The starting design is a 119-residue nanobody that lays its third binding loop along a strand of HypA, a bacterial hydrogenase nickel incorporation protein, and leans against the neighbouring helix. All structures and effects on binding here are computed predictions, not measurements.

Target: MHEASLMANLMRQITSLADVQQVSKVTGVHITLGALSHMSPDHLREHFVHAAQGTVAEGARLDIDARTDITEPQALDIRLDSIEVEGTP

Starting nanobody: QLQLVESGGGLVQAGGSLRLSCTASGRTGRMGWFRQGPGKEREFVALISGSGGITYYADSVKGRFTISRDNAKNTLYLQMNSLKSEDTAVYYCAAESPFRIYFNRYEYWGKGTRVTVSS

Folding the sequences together gives this model.
Amino acid sequence: MHEASLMANLMRQITSLADVQQVSKVTGVHITLGALSHMSPDHLREHFVHAAQGTVAEGARLDIDARTDITEPQALDIRLDSIEVEGTP
Amino acid sequence: QLQLVESGGGLVQAGGSLRLSCTASGRTGRMGWFRQGPGKEREFVALISGSGGITYYADSVKGRFTISRDNAKNTLYLQMNSLKSEDTAVYYCAAESPFRIYFNRYEYWGKGTRVTVSS
């Protein structure tokens, strides 16, 4: 998967999840990196900062669970686990 | 730890109506109803935003079921009208905290309430 396509997909998931809840601000994003995903945490943070500009997730903290077990079923995946948001009215 | 308690399930004849309730022990964000019929996987029924302003329904219940909430009482409702035998299931209440939303799952779940629709 091309890196730009990966970030676009993650941002769509984040913004879609935020839109359903009608939140104005995402303050944290929790992602799991599979051991075979070929993405380092630092590389993901760099891409995320750029991709989040101008979105509800701009400036959000990125928490990354970098897995090391190459035998896990999702070892190739980069997965959105959850988002943290400002409280809803 | 947020707790959810469903009530209102029971036996009802096809074409009838039933109202489910779910009381949360504290403030919640998005809430929803799910159900699991005999021999089936759990399926989505309806969801409602934290404020109550946005609702979404599974196609199979659209027009027959109405989700609502009373945030003063921390209570979620499901009004079920025109019930069919295929609505027979255990109905589960699900909720998220107001500050964290999980992708593809809810953080908190009730134990369920059984609805049986007889023909």
């Amino acid at each position: 998967m091309h890196e730009a396509s990966l970030m676009a997909n993650l941002m769509r998931q984040i913004t879609s999840l935020a839109d359903v809840q009608q939140v104005s601000k995402v303050t944290g994003v929790h992602i799991t990196l599979g051991a075979l995903s070929h993405m380092s945490p630092d590389h993901l943070r760099e891409h995320f900062v750029h991709a989040a500009q101008g979105t509800v997730a701009e400036g959000a903290r990125l928490d990354i669970d970098a897995r090391t077990d190459i035998t896990e079923p999702q070892a190739l995946d980069i997965r959105l686990d959850s988002i943290e948001v400002e409280g809803t009215p | 730890q947020l707790q959810l308690v469903e009530s209102g399930g029971g036996l009802v004849q096809a074409g009838g109506s039933l109202r489910l309730s779910c009381t949360a022990s504290g403030r919640t964000g998005r809430m929803g109803w799910f159900r699991q019929g005999p021999g089936k996987e759990r399926e989505f029924v309806a969801l409602i935003s934290g404020s109550g302003g946005i609702t979404y329904y599974a196609d199979s219940v659209k027009g027959r079921f109405t989700i609502s909430r009373d945030n003063a009482k921390n209570t979620l409702y499901l009004q079920m009208n025109s019930l069919k035998s295929e609505d027979t299931a255990v109905y589960y209440c699900a909720a998220e905290s107001p500050f964290r939303i999980y992708f593809n799952r809810y953080e908190y779940w009730g134990k369920g309430t059984r609805v049986t629709v007889s023909s």

Residues are numbered sequentially along each chain, not by an antibody scheme. The binder's F99, I101 and F103 form backbone hydrogen bonds with the target's V85, I83 and D81, respectively. I101 nestles among target L17, Q21, I83 and V85, while F103 rests on Q13 and L80. Binder R100 hydrogen-bonds to target H30 and S82. Near the end of the helix, binder R30 meets target Q21, and I54 meets Q22. Each design below alters the parent sequence, meaning the best one so far.

The first design, I54->R, is predicted to leave stability about the same. Arginine lies against target Q22 just as isoleucine does, and its charge finds no partner in this model. The parent sequence stays.

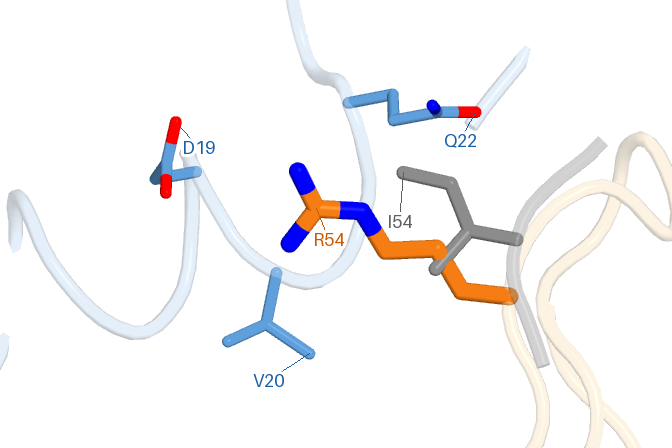
I54->R beside target D19, V20 and Q22, with the old side chain gray, the new one orange and target residues blue. Here and below, any dashes link polar atoms that lie close in one sampled model; some don't hold up in repeat predictions, and the text doesn't count them.

Combining G29->P, F99->Y and Y102->F is predicted to destabilize the complex. In the parent sequence, F99 touches target G87 and Y102 touches S82, while G29 has no lasting contact. The variant cannot be placed reliably, so the cause could be the rigid proline or either aromatic swap.

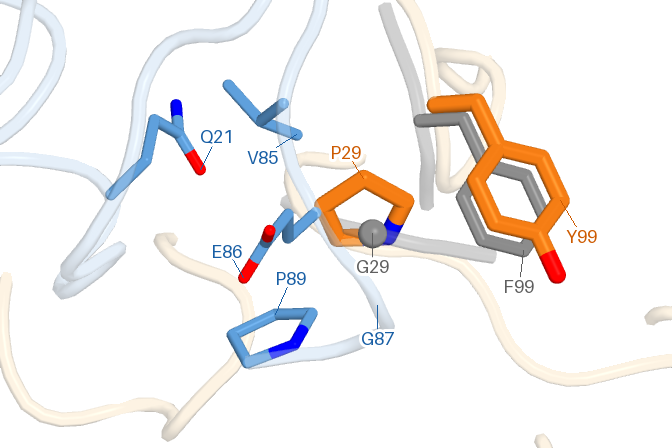
F99->Y and G29->P with target Q21, V85, E86, G87 and P89.

With E96->I, F99->L and R100->F, the prediction is a less stable complex. No trustworthy pose emerges. Phenylalanine cannot supply R100's hydrogen bonds to target H30 and S82, a plausible cost, though the other changes may contribute.

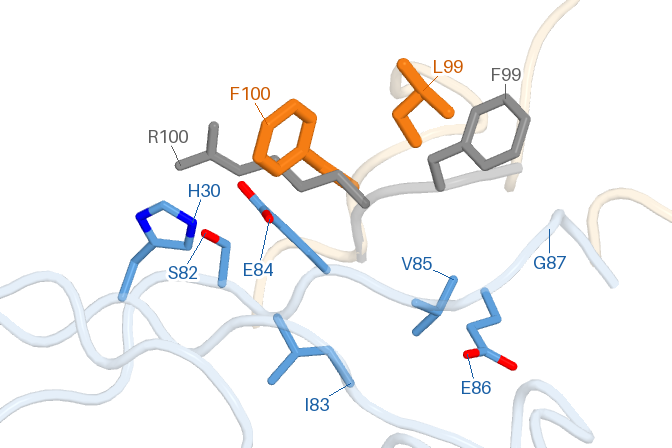
R100->F and F99->L with target H30 and S82 through G87.

The pair F99->R and R105->N is predicted to be destabilizing. It puts a charge where a ring lay against target G87, and removes one from a position with no regular contact. How this variant docks is uncertain, leaving the reason open.

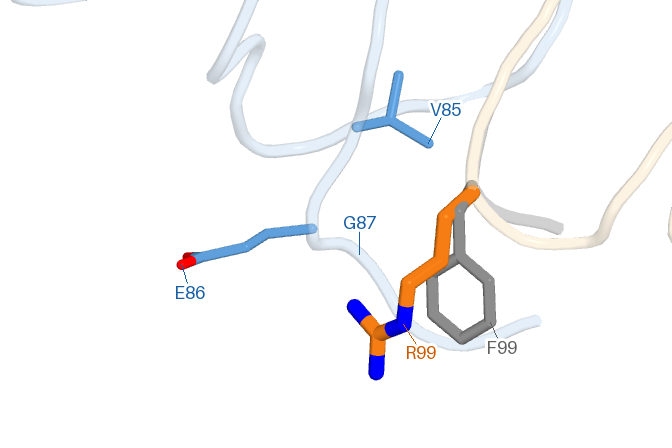
F99->R beside target V85, E86 and G87.

Together, I54->R, I101->L and F103->Y are predicted to stabilize the complex. This time R54 forms a salt bridge with target D19, and binder G50 gains a backbone hydrogen bond to target Q21. L101 and Y103 preserve the strand pairing and most of the packing, though L101 slips off target V85. Since I54->R alone made little difference, the gain seems to involve the loop changes. All three enter the parent sequence.

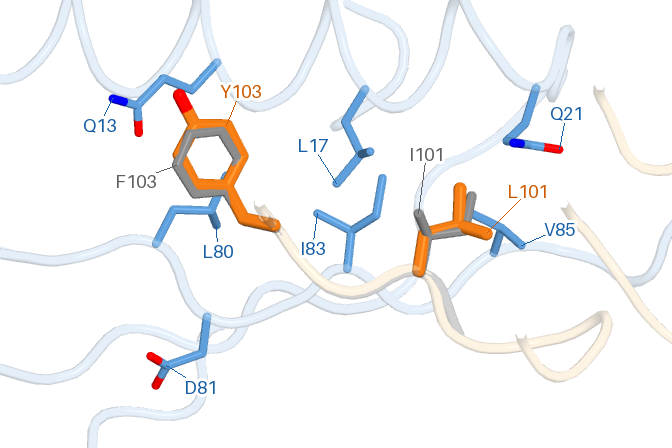
I101->L and F103->Y among target Q13, L17, Q21, L80, D81, I83 and V85.

A design carrying I48->Y, Y56->V and Y103->L is expected to destabilize the complex. It removes the rings resting on target V20 and on Q13 and L80, and adds bulk where I48 only grazes target Q21. Lost aromatic packing is a reasonable guess, but there is no dependable structure to check.

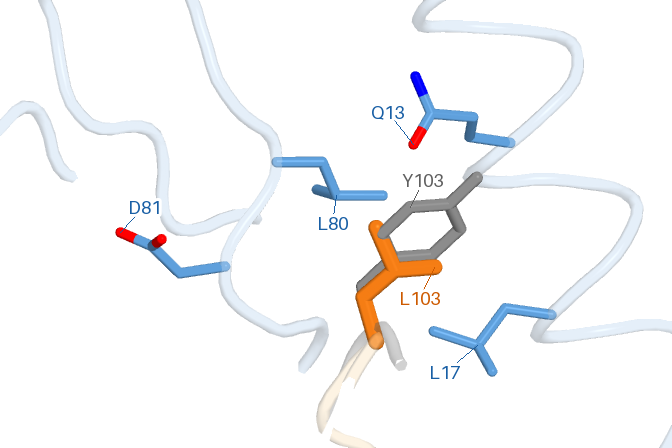
Y103->L with target Q13, L17, L80 and D81.

Predicted stability falls with L101->I and Y103->P. Isoleucine fits much as it did at the start. Proline, however, has no backbone amide hydrogen to donate, and the bond to target D81 disappears, making it the likelier cause. The binder also loses G50's bond to Q21 and Y56's contact with V20, although E96 picks up a bond to Q21.

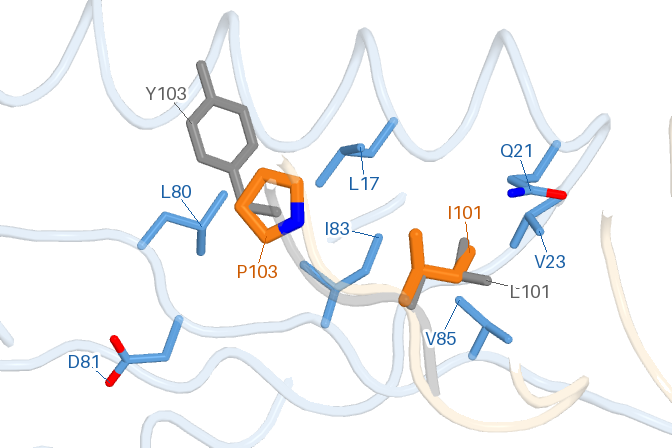
L101->I and Y103->P with target L17, Q21, L80, D81, I83 and V85.

Making L47->S and E96->D is predicted to stabilize the complex, and both are carried forward. The contacts at these positions do not explain why. Serine gives up leucine's contact with target V20, and neither acid at 96 consistently reaches the target. Binder G50 also loses its bond to Q21.

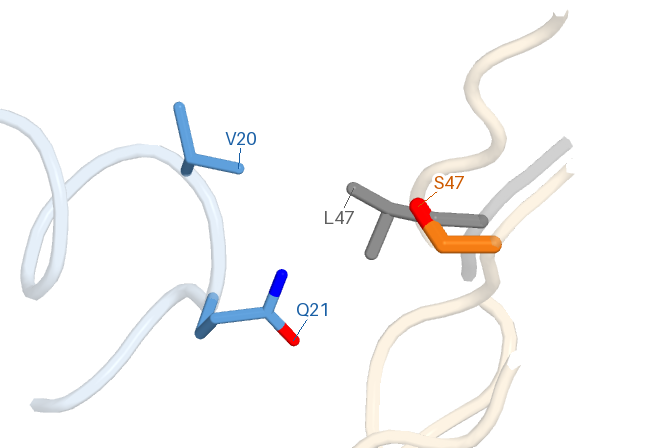
L47->S beside target V20 and Q21.

R30->N, Y56->L and L101->Y come out as destabilizing in the prediction. N30 still touches target Q21, but L56 loses tyrosine's packing and hydrogen bond with target V20. Y101 keeps its backbone bond to target I83 without nestling against it, and binder Y103 loses a hydrogen bond to Q13. Any of these losses could matter.

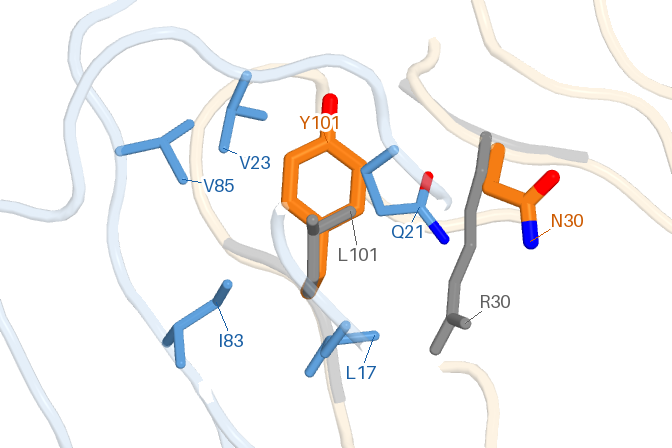
L101->Y and R30->N with target L17, Q21, V23, I83 and V85.

The combination of T28->S, R100->K and Y103->W is predicted to destabilize the complex. Lysine keeps the charge but touches only target S82, giving up arginine's hydrogen bond to H30 and salt bridge with E84. Tryptophan retains the backbone bond and reaches target L17, but drops the hydrogen bond to Q13. With position 28 making no stable contact, these polar losses are the likelier explanation.

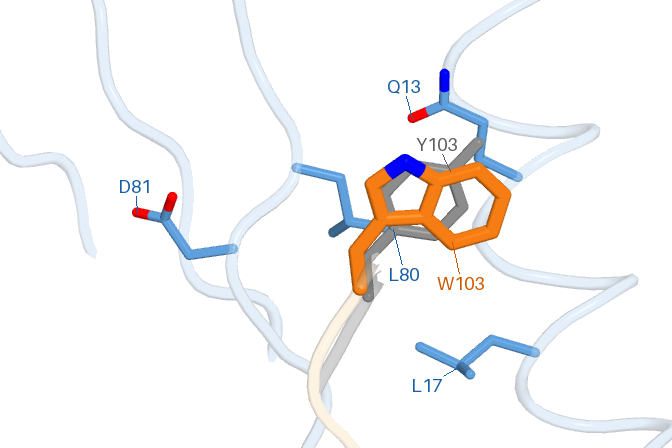
Y103->W with target Q13, L17, L80 and D81.

Restoring two starting residues through R54->I and Y103->F has little predicted effect. The salt bridge to target D19 and hydrogen bonds to D19, Q13 and Q22 vanish, while packing and strand pairing survive. Those polar contacts apparently add little here. The parent sequence keeps R54 and Y103.

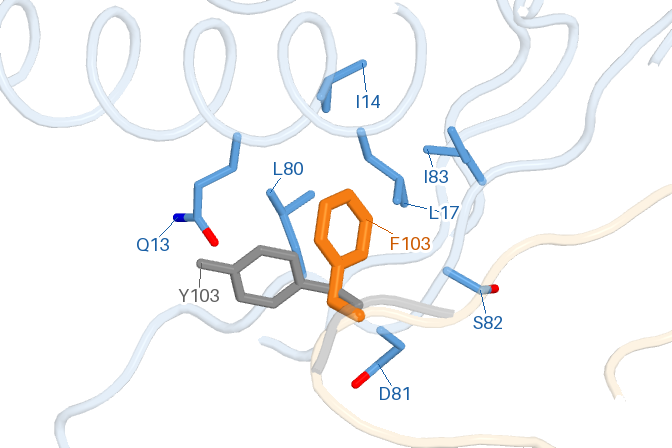
Y103->F with target Q13, I14, L17 and L80 through I83.

On its own, R30->K is predicted to stabilize the complex greatly, and it joins the parent sequence. Both side chains lie against target Q21, so the visible differences are elsewhere. Binder G50 and R100 regain hydrogen bonds to Q21 and S82, and Y103 takes over from L101 in touching target L17, though R100's salt bridge with E84 goes. The slimmer lysine may let the whole interface settle more comfortably.

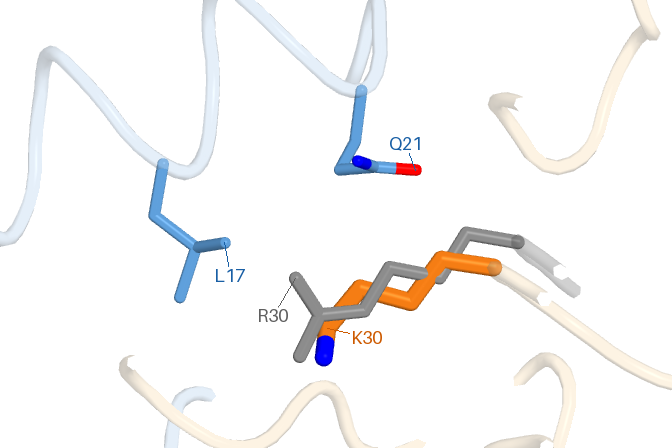
R30->K beside target L17 and Q21.

At the same position, K30->Y is predicted to be strongly destabilizing. The ring meets target V20 instead of Q21, binder R100 trades its hydrogen bonds to H30 and S82 for the E84 salt bridge, and Y103 leaves L17. A bulky, uncharged residue here seems to disturb contacts well beyond its own.

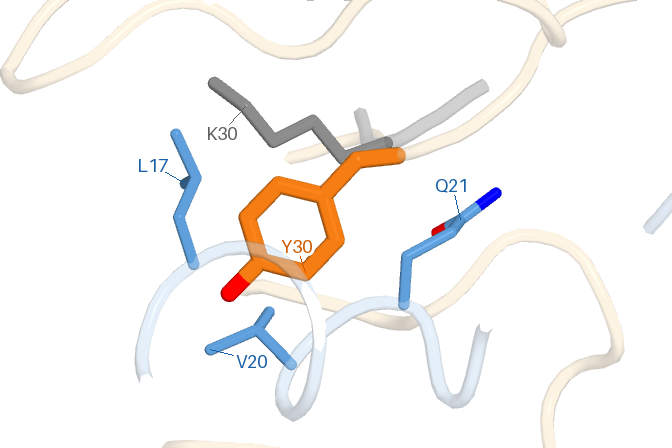
K30->Y beside target L17, V20 and Q21.

Introducing I48->T, Y102->S and Y103->Q sharply lowers predicted stability. Smaller polar side chains replace the rings that cover target S82 and the Q13, L17 and L80 patch. That probably sacrifices packing, although the variant's position is too uncertain to tell.

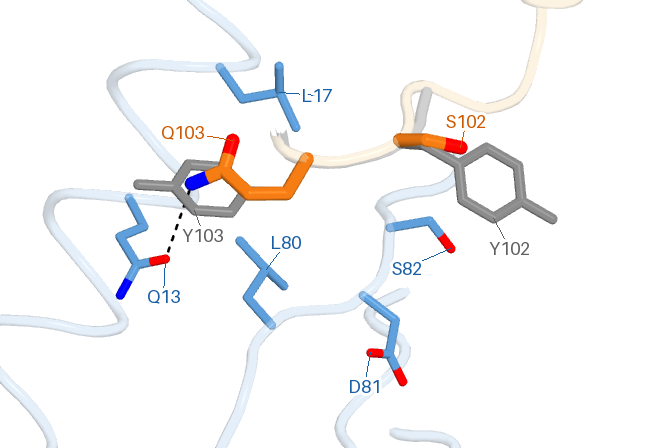
Y103->Q and Y102->S with target Q13, L17, L80, D81 and S82.

For I48->H with Y103->D, the prediction is a large destabilization. No convincing docked structure results. Aspartate would bring a negative charge next to target L17, L80 and the acidic D81, a likely mismatch, but histidine's share cannot be separated out.

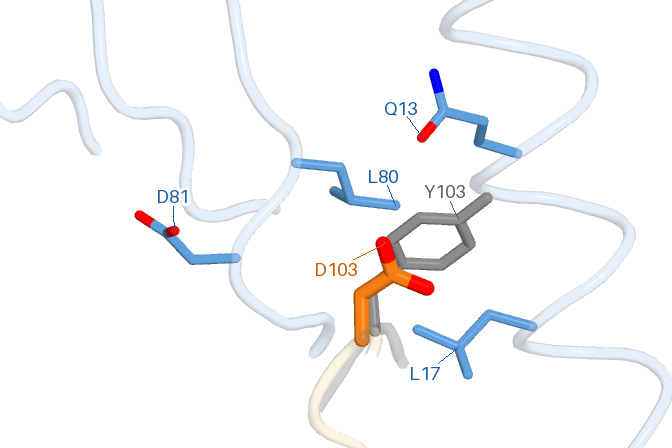
Y103->D with target Q13, L17, L80 and D81.

Pairing K30->N with R100->G is predicted to destabilize the complex severely. Asparagine shortens the side chain facing target Q21, while glycine removes the one spanning target H30, S82 and E84 and may loosen the loop. Without a reliable pose, both remain suspects.

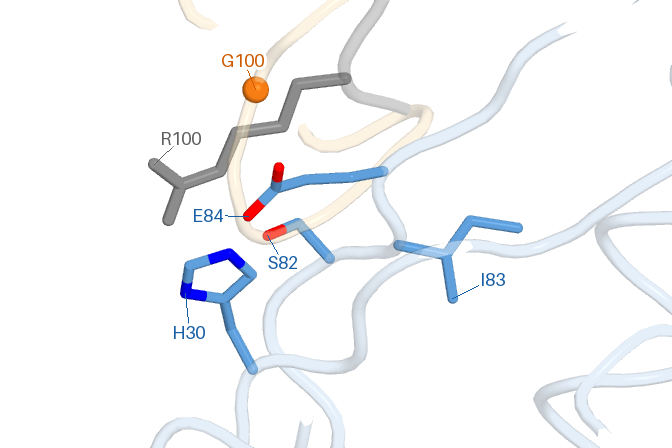
R100->G, laid onto the parent sequence's pose, with target H30, S82, I83 and E84.

S49->A plus Y103->I gives a far less stable complex in the prediction. Alanine still touches target Q21. Isoleucine keeps the backbone bond to target D81 and the contact with L80, but no longer reaches Q13 or L17 on the helix. This suggests that strand pairing at 103 is not enough by itself.

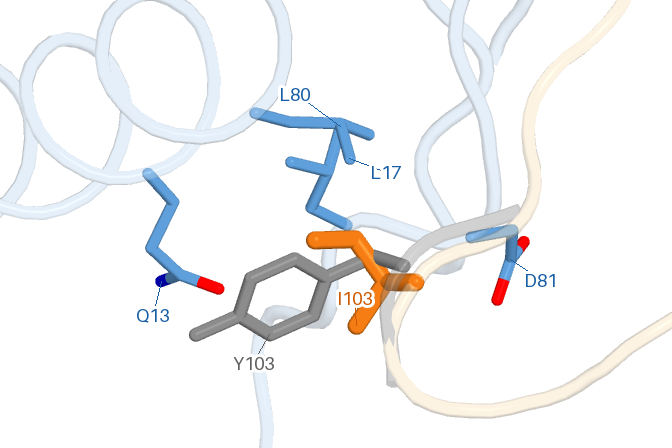
Y103->I with target Q13, L17, L80 and D81.

The best design overall carries R30->K, L47->S, I54->R, E96->D, I101->L and F103->Y. Its interface is confidently modelled, and its complex is predicted to be far more stable than the starting one.

Best sequence: QLQLVESGGGLVQAGGSLRLSCTASGRTGKMGWFRQGPGKEREFVASISGSGGRTYYADSVKGRFTISRDNAKNTLYLQMNSLKSEDTAVYYCAADSPFRLYYNRYEYWGKGTRVTVSS

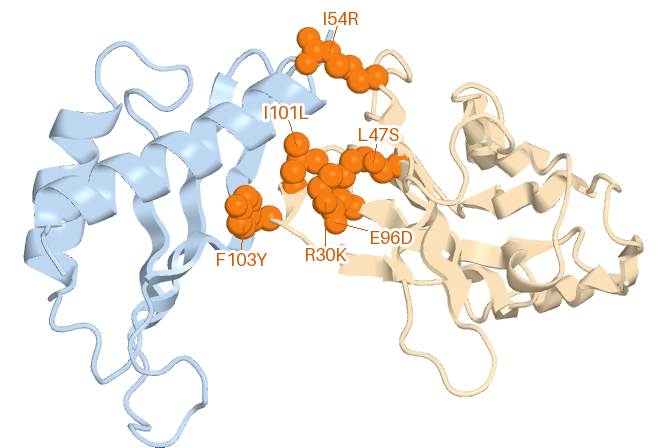
The whole final complex, with the target pale blue, the binder pale orange and side chains that differ from the start as orange spheres.

Against HypA, the predictions favor a loop whose positions 99, 101 and 103 pair backbone to backbone with target V85, I83 and D81. The better designs keep phenylalanine at 99, leucine or isoleucine at 101 and tyrosine at 102, with tyrosine or phenylalanine at 103 bridging strand and helix. They also keep arginine at 100 to hydrogen-bond with target H30 and S82. At the end of the helix, lysine at binder position 30 is the clearest single preference. Binder Y56 covers target V20, while position 54 accepts either arginine or isoleucine.

The predictions argue against tyrosine at binder position 30. Less directly, because these changes came in groups, they also disfavor replacing F99, R100, Y102 or Y56, putting tyrosine at 101, and giving 103 a proline, a tryptophan, or an aliphatic or smaller polar side chain.